# Shaping a minibinder against a halobacterial superoxide dismutase

The target is superoxide dismutase from Halobacteria: MSYELDPLPYDHDALEPHISEQVLTWHHDTHHQGYVNGWNSAEETLEHNRESHEFGSSAGAIRDVTHNSSGHILHDLFWQNMSPEGGHEPSGELADRIAEDFGSYDAWKGEFEAAAGDASGWALLVYDTFSNQLRNVVVDNHDQGAIWGGHPILALDVWEHSYYYDYGPARGDFVDAFFHVVDWEEPANRYDQAVQLFE

The starting binder is a helical miniprotein of 87 residues: MTRKERGKKWTREELEEILRALEEIVARLLRDARRDRRFVRRNREAFAFLEEARERYRETRSMESYEDLLYALLWMKDALEEWLRSR

In silico complex, binder last:
């Protein structure tokens, strides 16, 4: 089993001036690659342990799979829910559901921004299959705060390495900038897929 | 150095002070964290990038290598803060 880093869906400078070419280069090409490498390494350890029937390191490798797969998956979603064509509000079924579950787009956005301001890693919008509703989620690190029925549909990385080169300590400015590049096409597709599993 | 600060002319001494401050924070936290084998294993890419960035900056002293080193230190600092919270 061998996972690979997918290319960015746009040129490395496509999100300027909101996210610099330099940050996308570091964050995708080097940082995200590290999660892919760590995931593959952990899976390799587990395969060797099964073959040798020596399981002393297996619990650690299992935790490494969770950590690294979460890092890889969230970063993939993050790249996919931004584009140079972004900066609009959602439309269609997802927009209707946001208004229904949160009261309005503005109420959702205010709550999401609060989550982003507090998170030690990520703010997510998820479709929670268990309660059949959308939720904002604070994810500390890459794997703490998950809802076990939650399907991630929008992700914002608020680790300092995501924004500090561009914005310094002003995380709020980065969050504002994200809304200039957010592209709701991928979140809408993920929402549609998740809802179809229950209908 | 932030994007807002890049339009400002910085002295070498000011740039070195920023690096020294970040290196000090990272070194302090690493004193304990590097004894945790899970932390070291999870972050070997961050360690490798930081060591390469330190070497490139030592060799060239260019603005490009300076910025690589700043990013490497931020990456390690994030990893260390994650480690602190999970203790």
């Amino acid at each position: 089993m061998s996972y690979e880093l997918d290319p960015l869906p746009y040129d490395h400078d496509a999100l300027e001036p909101h996210i610099s070419e330099q940050v996308l280069t570091w964050h995708h090409d080097t940082h995200h690659q590290g999660y892919v490498n760590g995931w593959n390494s952990a899976e390799e350890t587990l395969e060797h342990n099964r073959e040798s029937h020596e399981f002393g390191s297996s619990a650690g490798a299992i935790r490494d799979v969770t950590h690294n797969s979460s890092g890889h998956i969230l970063h993939d979603l993050f790249w996919q829910n931004m584009s140079p064509e972004g900066g609009h509000e959602p439309s269609g079924e997802l927009a209707d559901r946001i208004a229904e579950d949160f009261g309005s787009y503005d109420a959702w956005k205010g709550e999401f921004e609060a989550a982003a301001g507090d998170a030690s890693g990520w703010a997510l919008l998820v479709y929670d299959t268990f309660s059949n509703q959308l939720r904002n989620v604070v994810v500390d690190n890459h794997d703490q705060g998950a809802i076990w029925g939650g399907h991630p549909i929008l992700a914002l990385d608020v680790w300092e390495h995501s924004y500090y080169y561009d914005y310094g300590p002003a995380r709020g400015d980065f969050v504002d900038a994200f809304f200039h590049v957010v592209d709701w096409e991928e979140p809408a597709n993920r929402y549609d897929q998740a809802v179809q599993l229950f209908e | 150095m932030t994007r807002k600060e890049r339009g400002k002319k910085w002295t070498r001494e000011e740039l070195e002070e920023i690096l020294r401050a970040l290196e000090e924070i990272v070194a302090r936290l690493l004193r304990d964290a590097r004894r945790d084998r899970r932390f070291v294993r999870r972050n070997r890419e961050a360690f490798a990038f930081l060591e390469e960035a330190r070497e490139r900056y030592r060799e060239t002293r260019s603005m490009e290598s300076y910025e690589d080193l700043l990013y490497a230190l931020l990456w390690m600092k994030d990893a260390l803060e994650e480690w602190l919270r999970s203790r």

The site is largely helical. It includes the target's W26, H27, T30 and H31, a polar stretch carrying R63, D64 and H67, and an aromatic-rich segment from W159 to Y167. The starting binder meets it with its second and third helices and its N-terminal loop.

All structures and shifts in binding here come from computation, not measurement. Each candidate is built on the current lead, initially the starting binder, and its changes are kept only if it takes over that role. Changes are always to binder residues.

## 1. F49→Q + L74→M

F49, on the binder's second helix, rests against target T30, while L74, on the third, lies against target Y164. With both replaced, predicted affinity is lower.

Q49 still meets T30, and M74 reaches target E160 as well as Y164, but binder R85 loses its hydrogen bond to target N141. Trading a ring and a branched side chain for flexible ones may loosen the packing, though either change could be responsible.

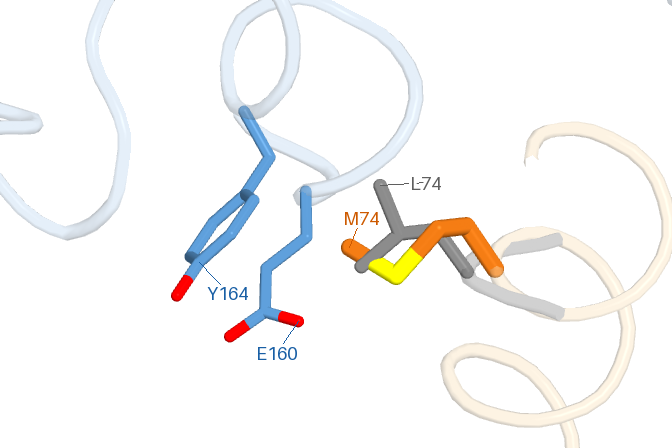
L74→M, with the old side chain in gray, the new one in orange, and target E160 and Y164 in blue. Only one of the repeated predictions is pictured each time, with dashes for its possible hydrogen bonds; the text goes by what most predictions agree on, which may be fewer bonds.

## 2. T2→P

In the binder's N-terminal loop, T2 touches target Y167 and G168. Proline here is predicted to be neutral.

P2 retains only G168. Binder R3 comes away from target P17, while binder E82 gains a hydrogen bond to target H67. In this pose, the small gains and losses may cancel.

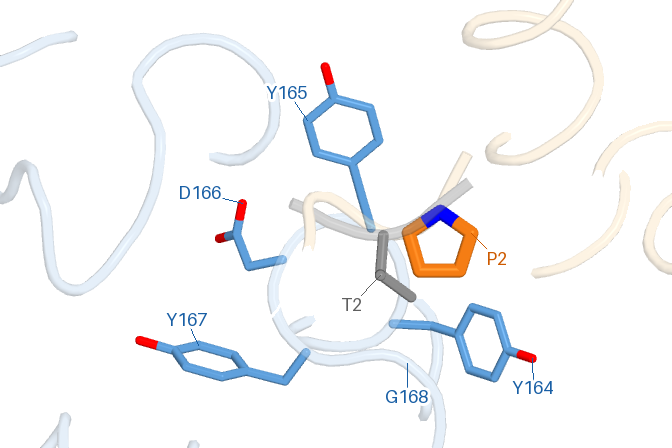
T2→P beside the target segment from Y164 to G168.

## 3. M1→L

The binder's first residue only grazes target Y165. Predicted affinity is essentially unchanged with leucine.

L1 finds no lasting partner, which suggests that this terminal side chain contributes little. New hydrogen bonds from binder R42 to the target's R63 backbone and from binder E82 to target H67 bring no evident benefit.

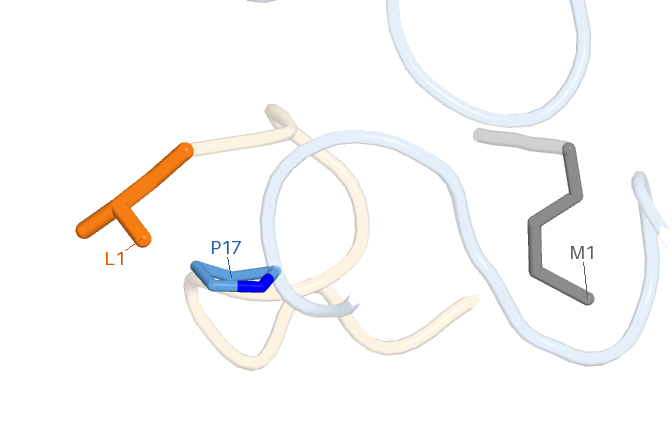
M1→L near target P17, with the old binder superimposed on the new pose.

## 4. D78→K + R85→F

Both positions are on the third helix. D78 lies against target W159 and E160, hydrogen-bonding to the backbone of E160 and H161 and to the H161 side chain. R85 touches target S120 and hydrogen-bonds to target N141. Computed binding goes down sharply.

The binder can no longer be placed reliably. Lysine might seem a natural neighbour for the acidic E160, but it cannot accept hydrogen bonds as aspartate does. Phenylalanine also removes a polar group, so the blame cannot be divided.

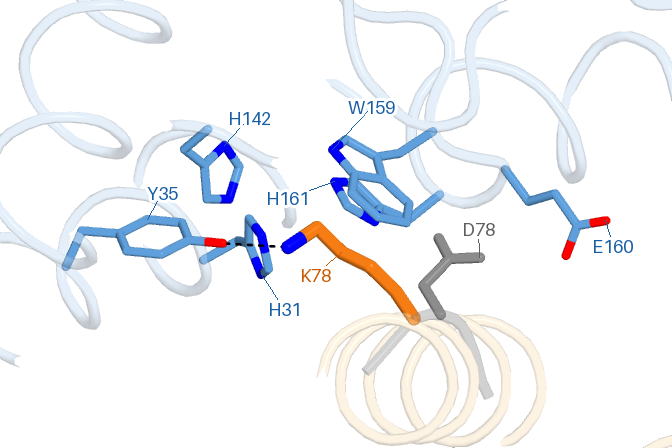
D78→K among target H31, Y35, H142, W159, E160 and H161.

## 5. K4→N + K77→L

Each lysine forms a salt bridge, K4 from the loop to target D173 and K77 from the third helix to target E160. The candidate is predicted to bind worse.

Its pose is too uncertain to interpret. Removing positive charges that face acidic residues plausibly weakens the attraction, although neither change is tested alone.

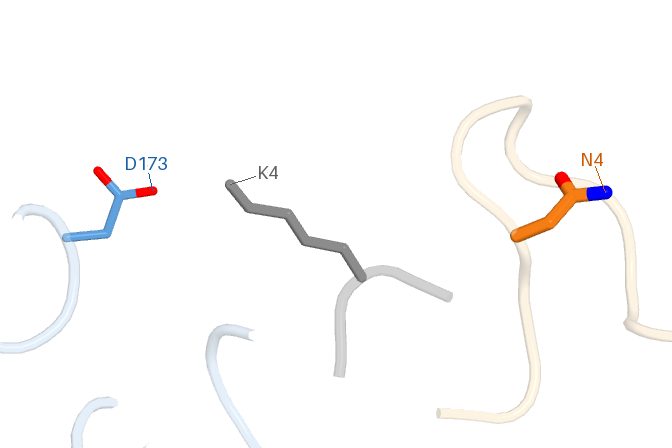
K4→N near target D173, with the variant superimposed on the earlier design's pose.

## 6. M1→L + Y71→W

M1 skims target Y165, and Y71, on the third helix, sits against target W26 and H161. Predicted affinity increases substantially, and this candidate becomes the current lead, carrying both changes forward.

W71 keeps the tyrosine's partners, adds target H27 and H31, and hydrogen-bonds to the H161 backbone. The larger indole probably fills this aromatic recess better while offering its NH as a donor. Since M1→L was neutral alone and L1 again has no stable contact, tryptophan is the likely cause.

The pose also shifts. Binder W10 settles on target Y164, and binder K4 meets target D166 and the Y165 backbone, while binder R3 releases target E16 and P17.

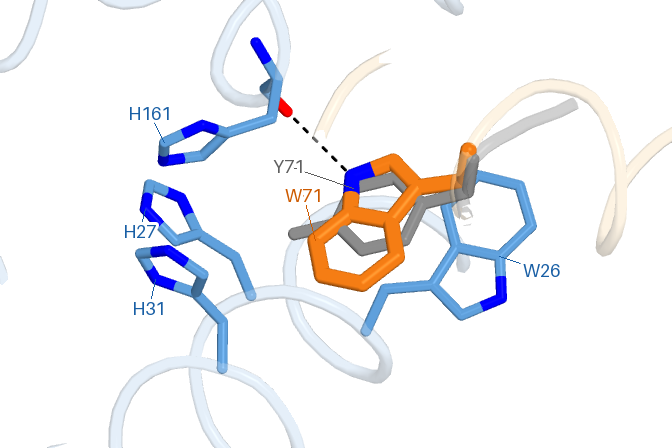
Y71→W with target W26, H27, H31 and H161.

## 7. E45→D

From the second helix, E45 hydrogen-bonds to target N37. Shortening it leaves computed binding about level.

D45 preserves that bond and touches target G34, so in this background the shorter acid appears to be an adequate substitute.

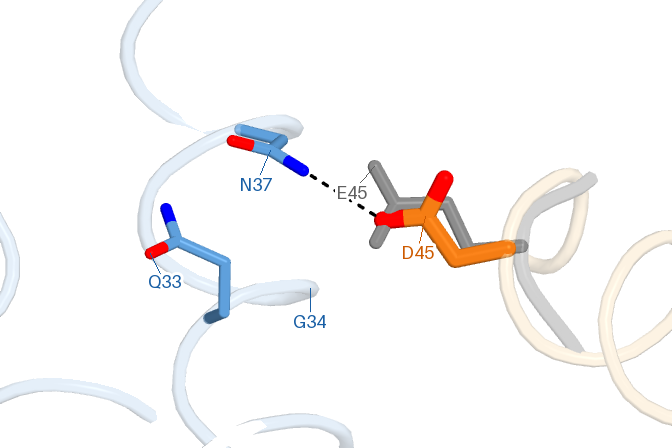
E45→D alongside target Q33, G34 and N37.

## 8. E82→Q

E82, late in the third helix, hydrogen-bonds to target H67 and leans on target N141. The amide is predicted to bind about as well.

Q82 gives up the H67 bond but keeps N141 and adds target W159. Elsewhere, binder K4 loses its links to target Y165 and D166. The charge at position 82 seems dispensable, perhaps because new packing compensates.

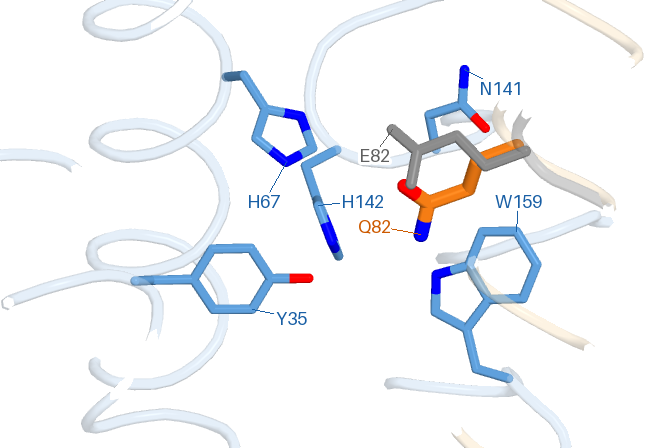
E82→Q surrounded by target Y35, H67, N141, H142 and W159.

## 9. R42→K

On the second helix, R42 forms a salt bridge with target D64 and lies against target H67. Predicted affinity is much lower with lysine.

K42 holds neither partner, and the binder shifts, with its I18 and L22 meeting target Y164 in place of its W10. Positive charge alone appears insufficient. Arginine's reach and flat guanidinium group probably let it engage the acid and the ring together.

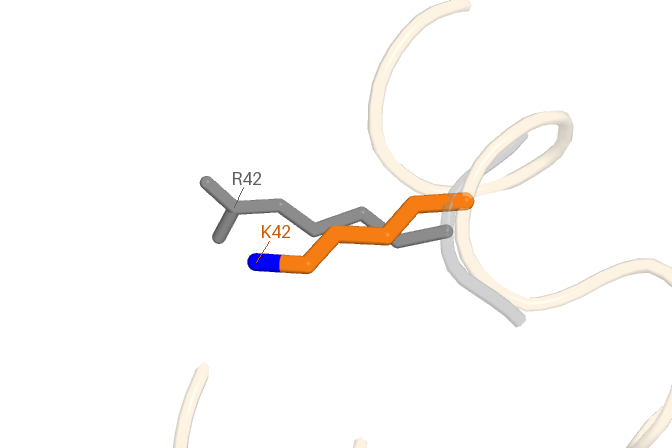
R42→K, with the old binder overlaid on the new pose and no target residue near enough to draw.

## 10. K77→R + E82→G

K77 pairs with target E160, while E82 contacts target H67 and N141. Together, these changes are predicted to be deleterious.

R77 only brushes E160, and G82 hydrogen-bonds to N141 through its backbone. The pose moves, separating binder W10 from target Y164. The lost salt bridge could explain the result, as could glycine's tendency to destabilize a helix.

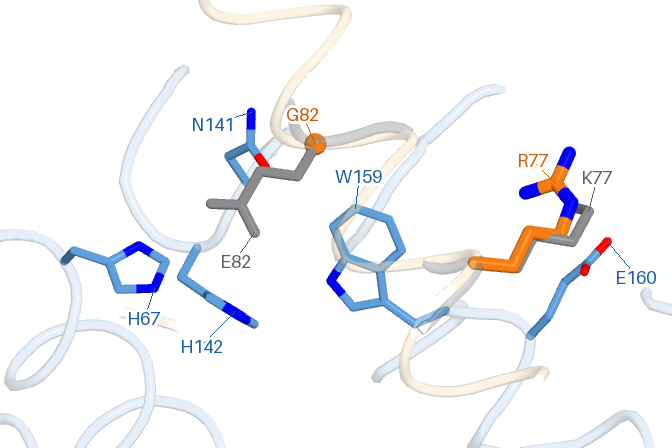
K77→R + E82→G with target H67, N141, H142, W159 and E160.

## 11. W10→Y

In the current lead, the loop residue W10 lies across target Y164, Y165 and G168 and hydrogen-bonds to the Y165 backbone. Predicted affinity decreases steeply.

Y10 makes no persistent contact, and binder K4 slips from target D166 and the Y165 backbone. Tyrosine presumably cannot reproduce the indole's breadth and donor geometry, leaving the loop poorly anchored.

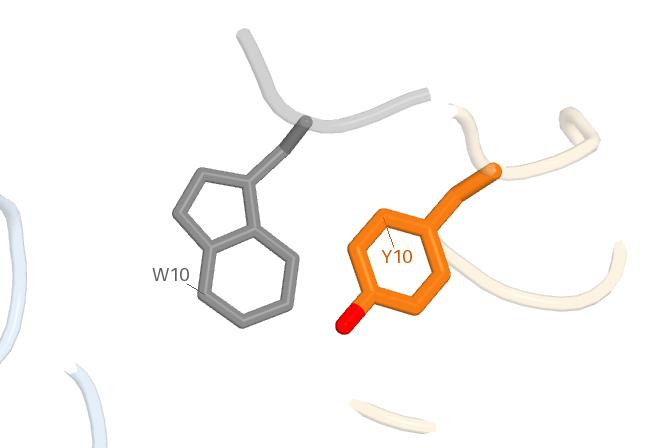
W10→Y, with the old binder placed on the new pose and no target residue within drawing range.

## 12. T2→P

T2 has no stable target partner in the current lead. This time proline is predicted to be beneficial, and it joins L1 and W71 in a new current lead.

P2 lightly touches target P169. Binder I18 packs against target Y164 and binder E45 against target N37, although binder K4 loses its bond to the target's Y165 backbone. Unlike in candidate 2, there are no threonine contacts to sacrifice, so stiffening the loop may now pay off. Proline's own contact seems too slight to explain the gain.

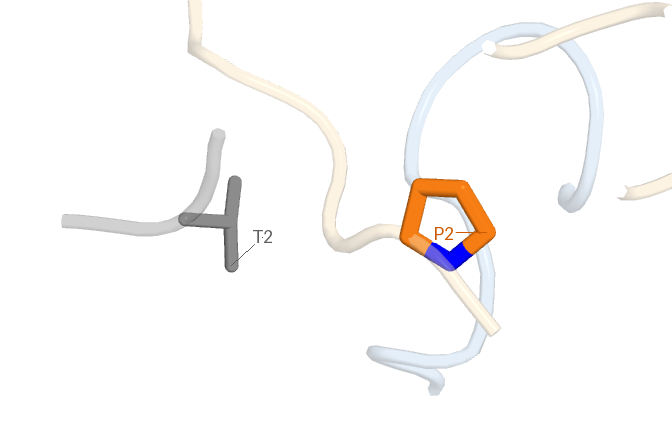
T2→P, with the old binder aligned to the new pose and no target residue close enough to show.

## 13. D68→P + L74→F

Along the third helix, D68 hydrogen-bonds to target W26, and L74 nestles against target H161 and Y164. Computed binding goes down.

P68 touches W26 without the hydrogen bond, F74 exchanges H161 for target E160, and the loop contacts rearrange. Proline may strain the helix, or the phenyl ring may fit poorly; this pair cannot distinguish the two.

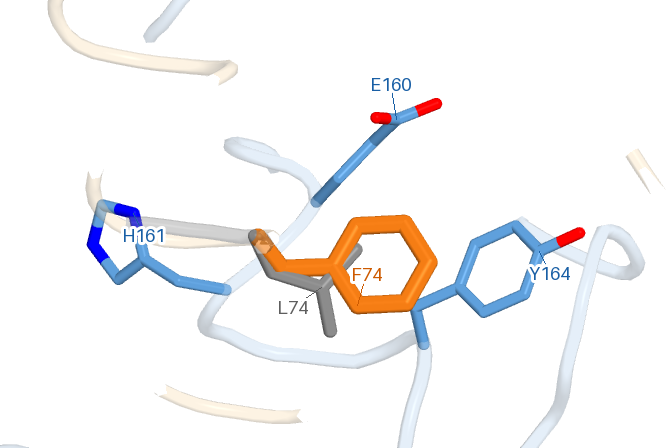
L74→F next to target E160, H161 and Y164.

## 14. E67→L + L74→H

Binder E67, also on the third helix, lies against target W26 and Y165 and hydrogen-bonds to the latter. L74 contacts target H161 and Y164. The combination is predicted to bind far worse.

No dependable pose emerges, so any explanation rests on chemistry. Leucine cannot make the glutamate's hydrogen bond, and histidine brings polarity to a hydrophobic contact. Either could be costly.

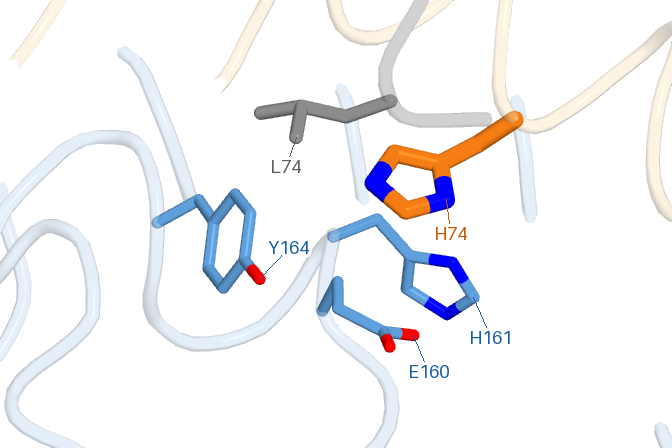
L74→H with target E160, H161 and Y164.

## 15. E67→Q

Here binder E67, the partner of target W26 and Y165, is changed alone. Predicted affinity is far lower.

Q67 still hydrogen-bonds to Y165 but leaves W26. Binder W10 loses its packing with target Y164 and its bond to the Y165 backbone, while binder R3 pairs with target E16 and D166. The carboxylate may help maintain the arrangement that seats the loop, which would also fit candidate 14.

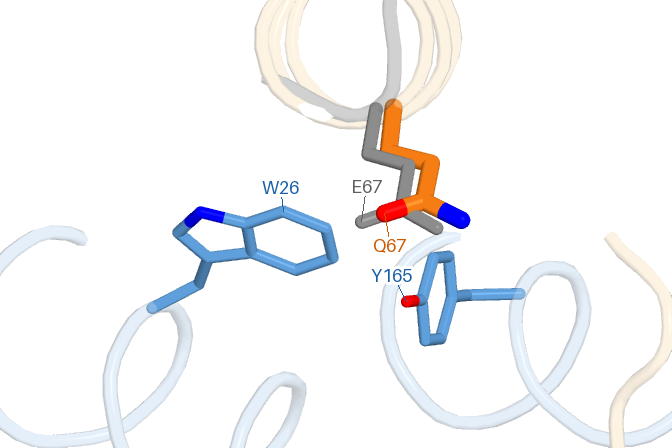
E67→Q beside target W26 and Y165.

## 16. F49→W

F49 presents its ring to target T30. Enlarging it is predicted to be strongly deleterious.

W49 still touches T30, so the local contact explains little. The clearer difference is at binder W10, which loses its hold on target Y164 and Y165. The extra bulk may disturb how the binder sits, with consequences for the loop.

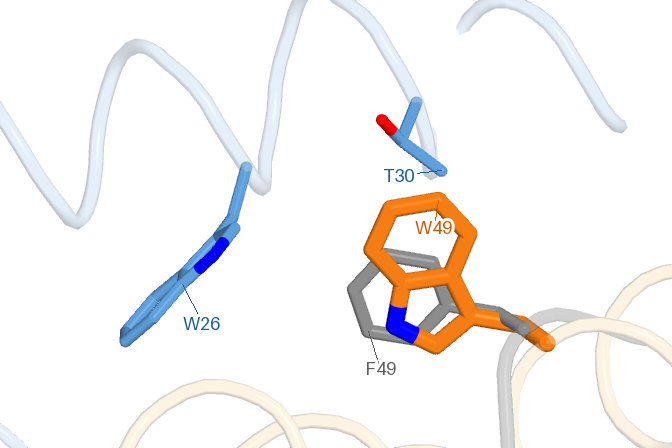
F49→W near target W26 and T30.

## 17. E45→D

In the current lead, which now carries P2, E45 both hydrogen-bonds to target N37 and packs against it. With aspartate, computed binding goes down markedly.

D45 keeps the bond and touches target G34, just as in the neutral candidate 7. This time, however, the N37 packing is there to be lost, and binder W10 also loses target Y164 and its bond to the Y165 backbone. The proline-containing lead may depend more on glutamate's reach, though local contacts hardly account for so large an effect.

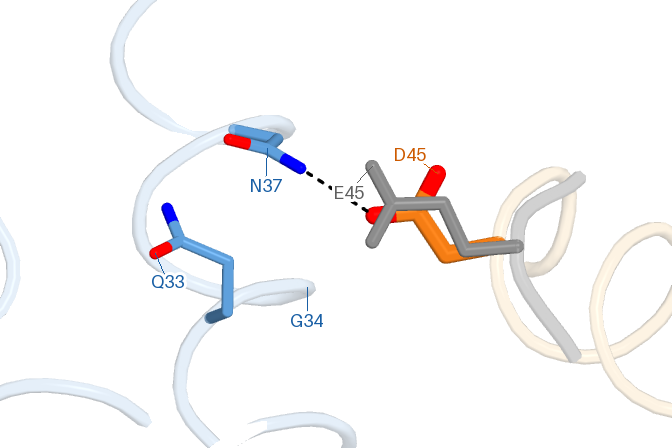
E45→D with target Q33, G34 and N37.

## 18. W75→T

W75, a helical turn from binder W71, covers target T30 and H31. Predicted affinity decreases greatly.

T75 makes only glancing contact with target W26. The pose shifts, breaking binder R41's salt bridge to target D64 and binder W10's contact with target Y164. Threonine is probably too small to support this part of the interface.

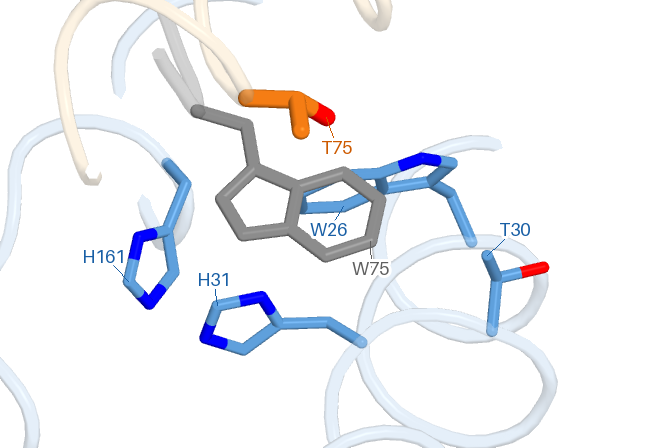
W75→T among target W26, T30, H31 and H161.

## The final design and what the target favors

The best design is candidate 12, M1→L + T2→P + Y71→W, with a confidently modelled interface and a much higher predicted affinity than the starting binder.

Its sequence is: LPRKERGKKWTREELEEILRALEEIVARLLRDARRDRRFVRRNREAFAFLEEARERYRETRSMESYEDLLWALLWMKDALEEWLRSR

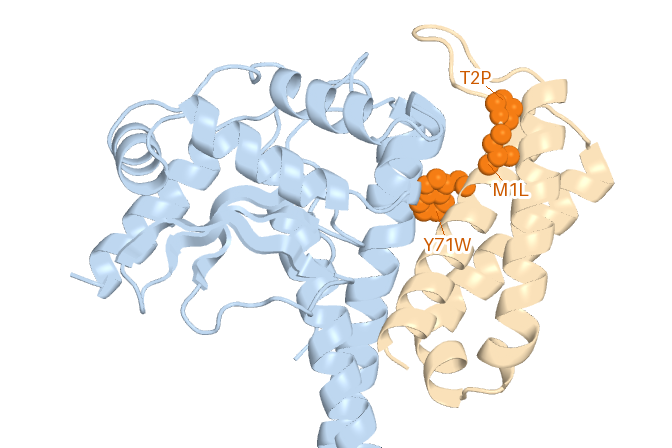
The final complex, with the target in pale blue, the binder in pale orange, and side chains that differ from the start as orange spheres.

The predictions favor tryptophans at binder positions 71 and 75, covering the target surface formed by W26, H27, T30, H31 and H161. They favor another at binder position 10, against target Y164 and Y165. That contact is lost in many poorer candidates, even when the change is far away in sequence. Bulk is not favored everywhere: binder position 49 prefers phenylalanine to tryptophan. Leucine remains the best-supported choice at 74, though its replacements all come paired with other changes.

Around this core, the predictions favor specific polar side chains on the binder: arginine at 42 for target D64 and H67, glutamate at 67 for target W26 and Y165, and, in the final background, glutamate at 45 for target N37. Paired changes give weaker support for keeping the hydrogen bonds of binder D68 and D78 and the salt bridge from binder K77 to target E160. Binder position 1 tolerates methionine or leucine, and 82 tolerates glutamine in the background tested.

The computed results argue against shrinking the tryptophans, stripping positive charge opposite the target's acids and, more tentatively, placing proline or glycine in the third helix. They also caution against assuming that a conservative change is harmless or that a neutral one stays neutral, since T2→P and E45→D each behave differently once the binder around them has changed.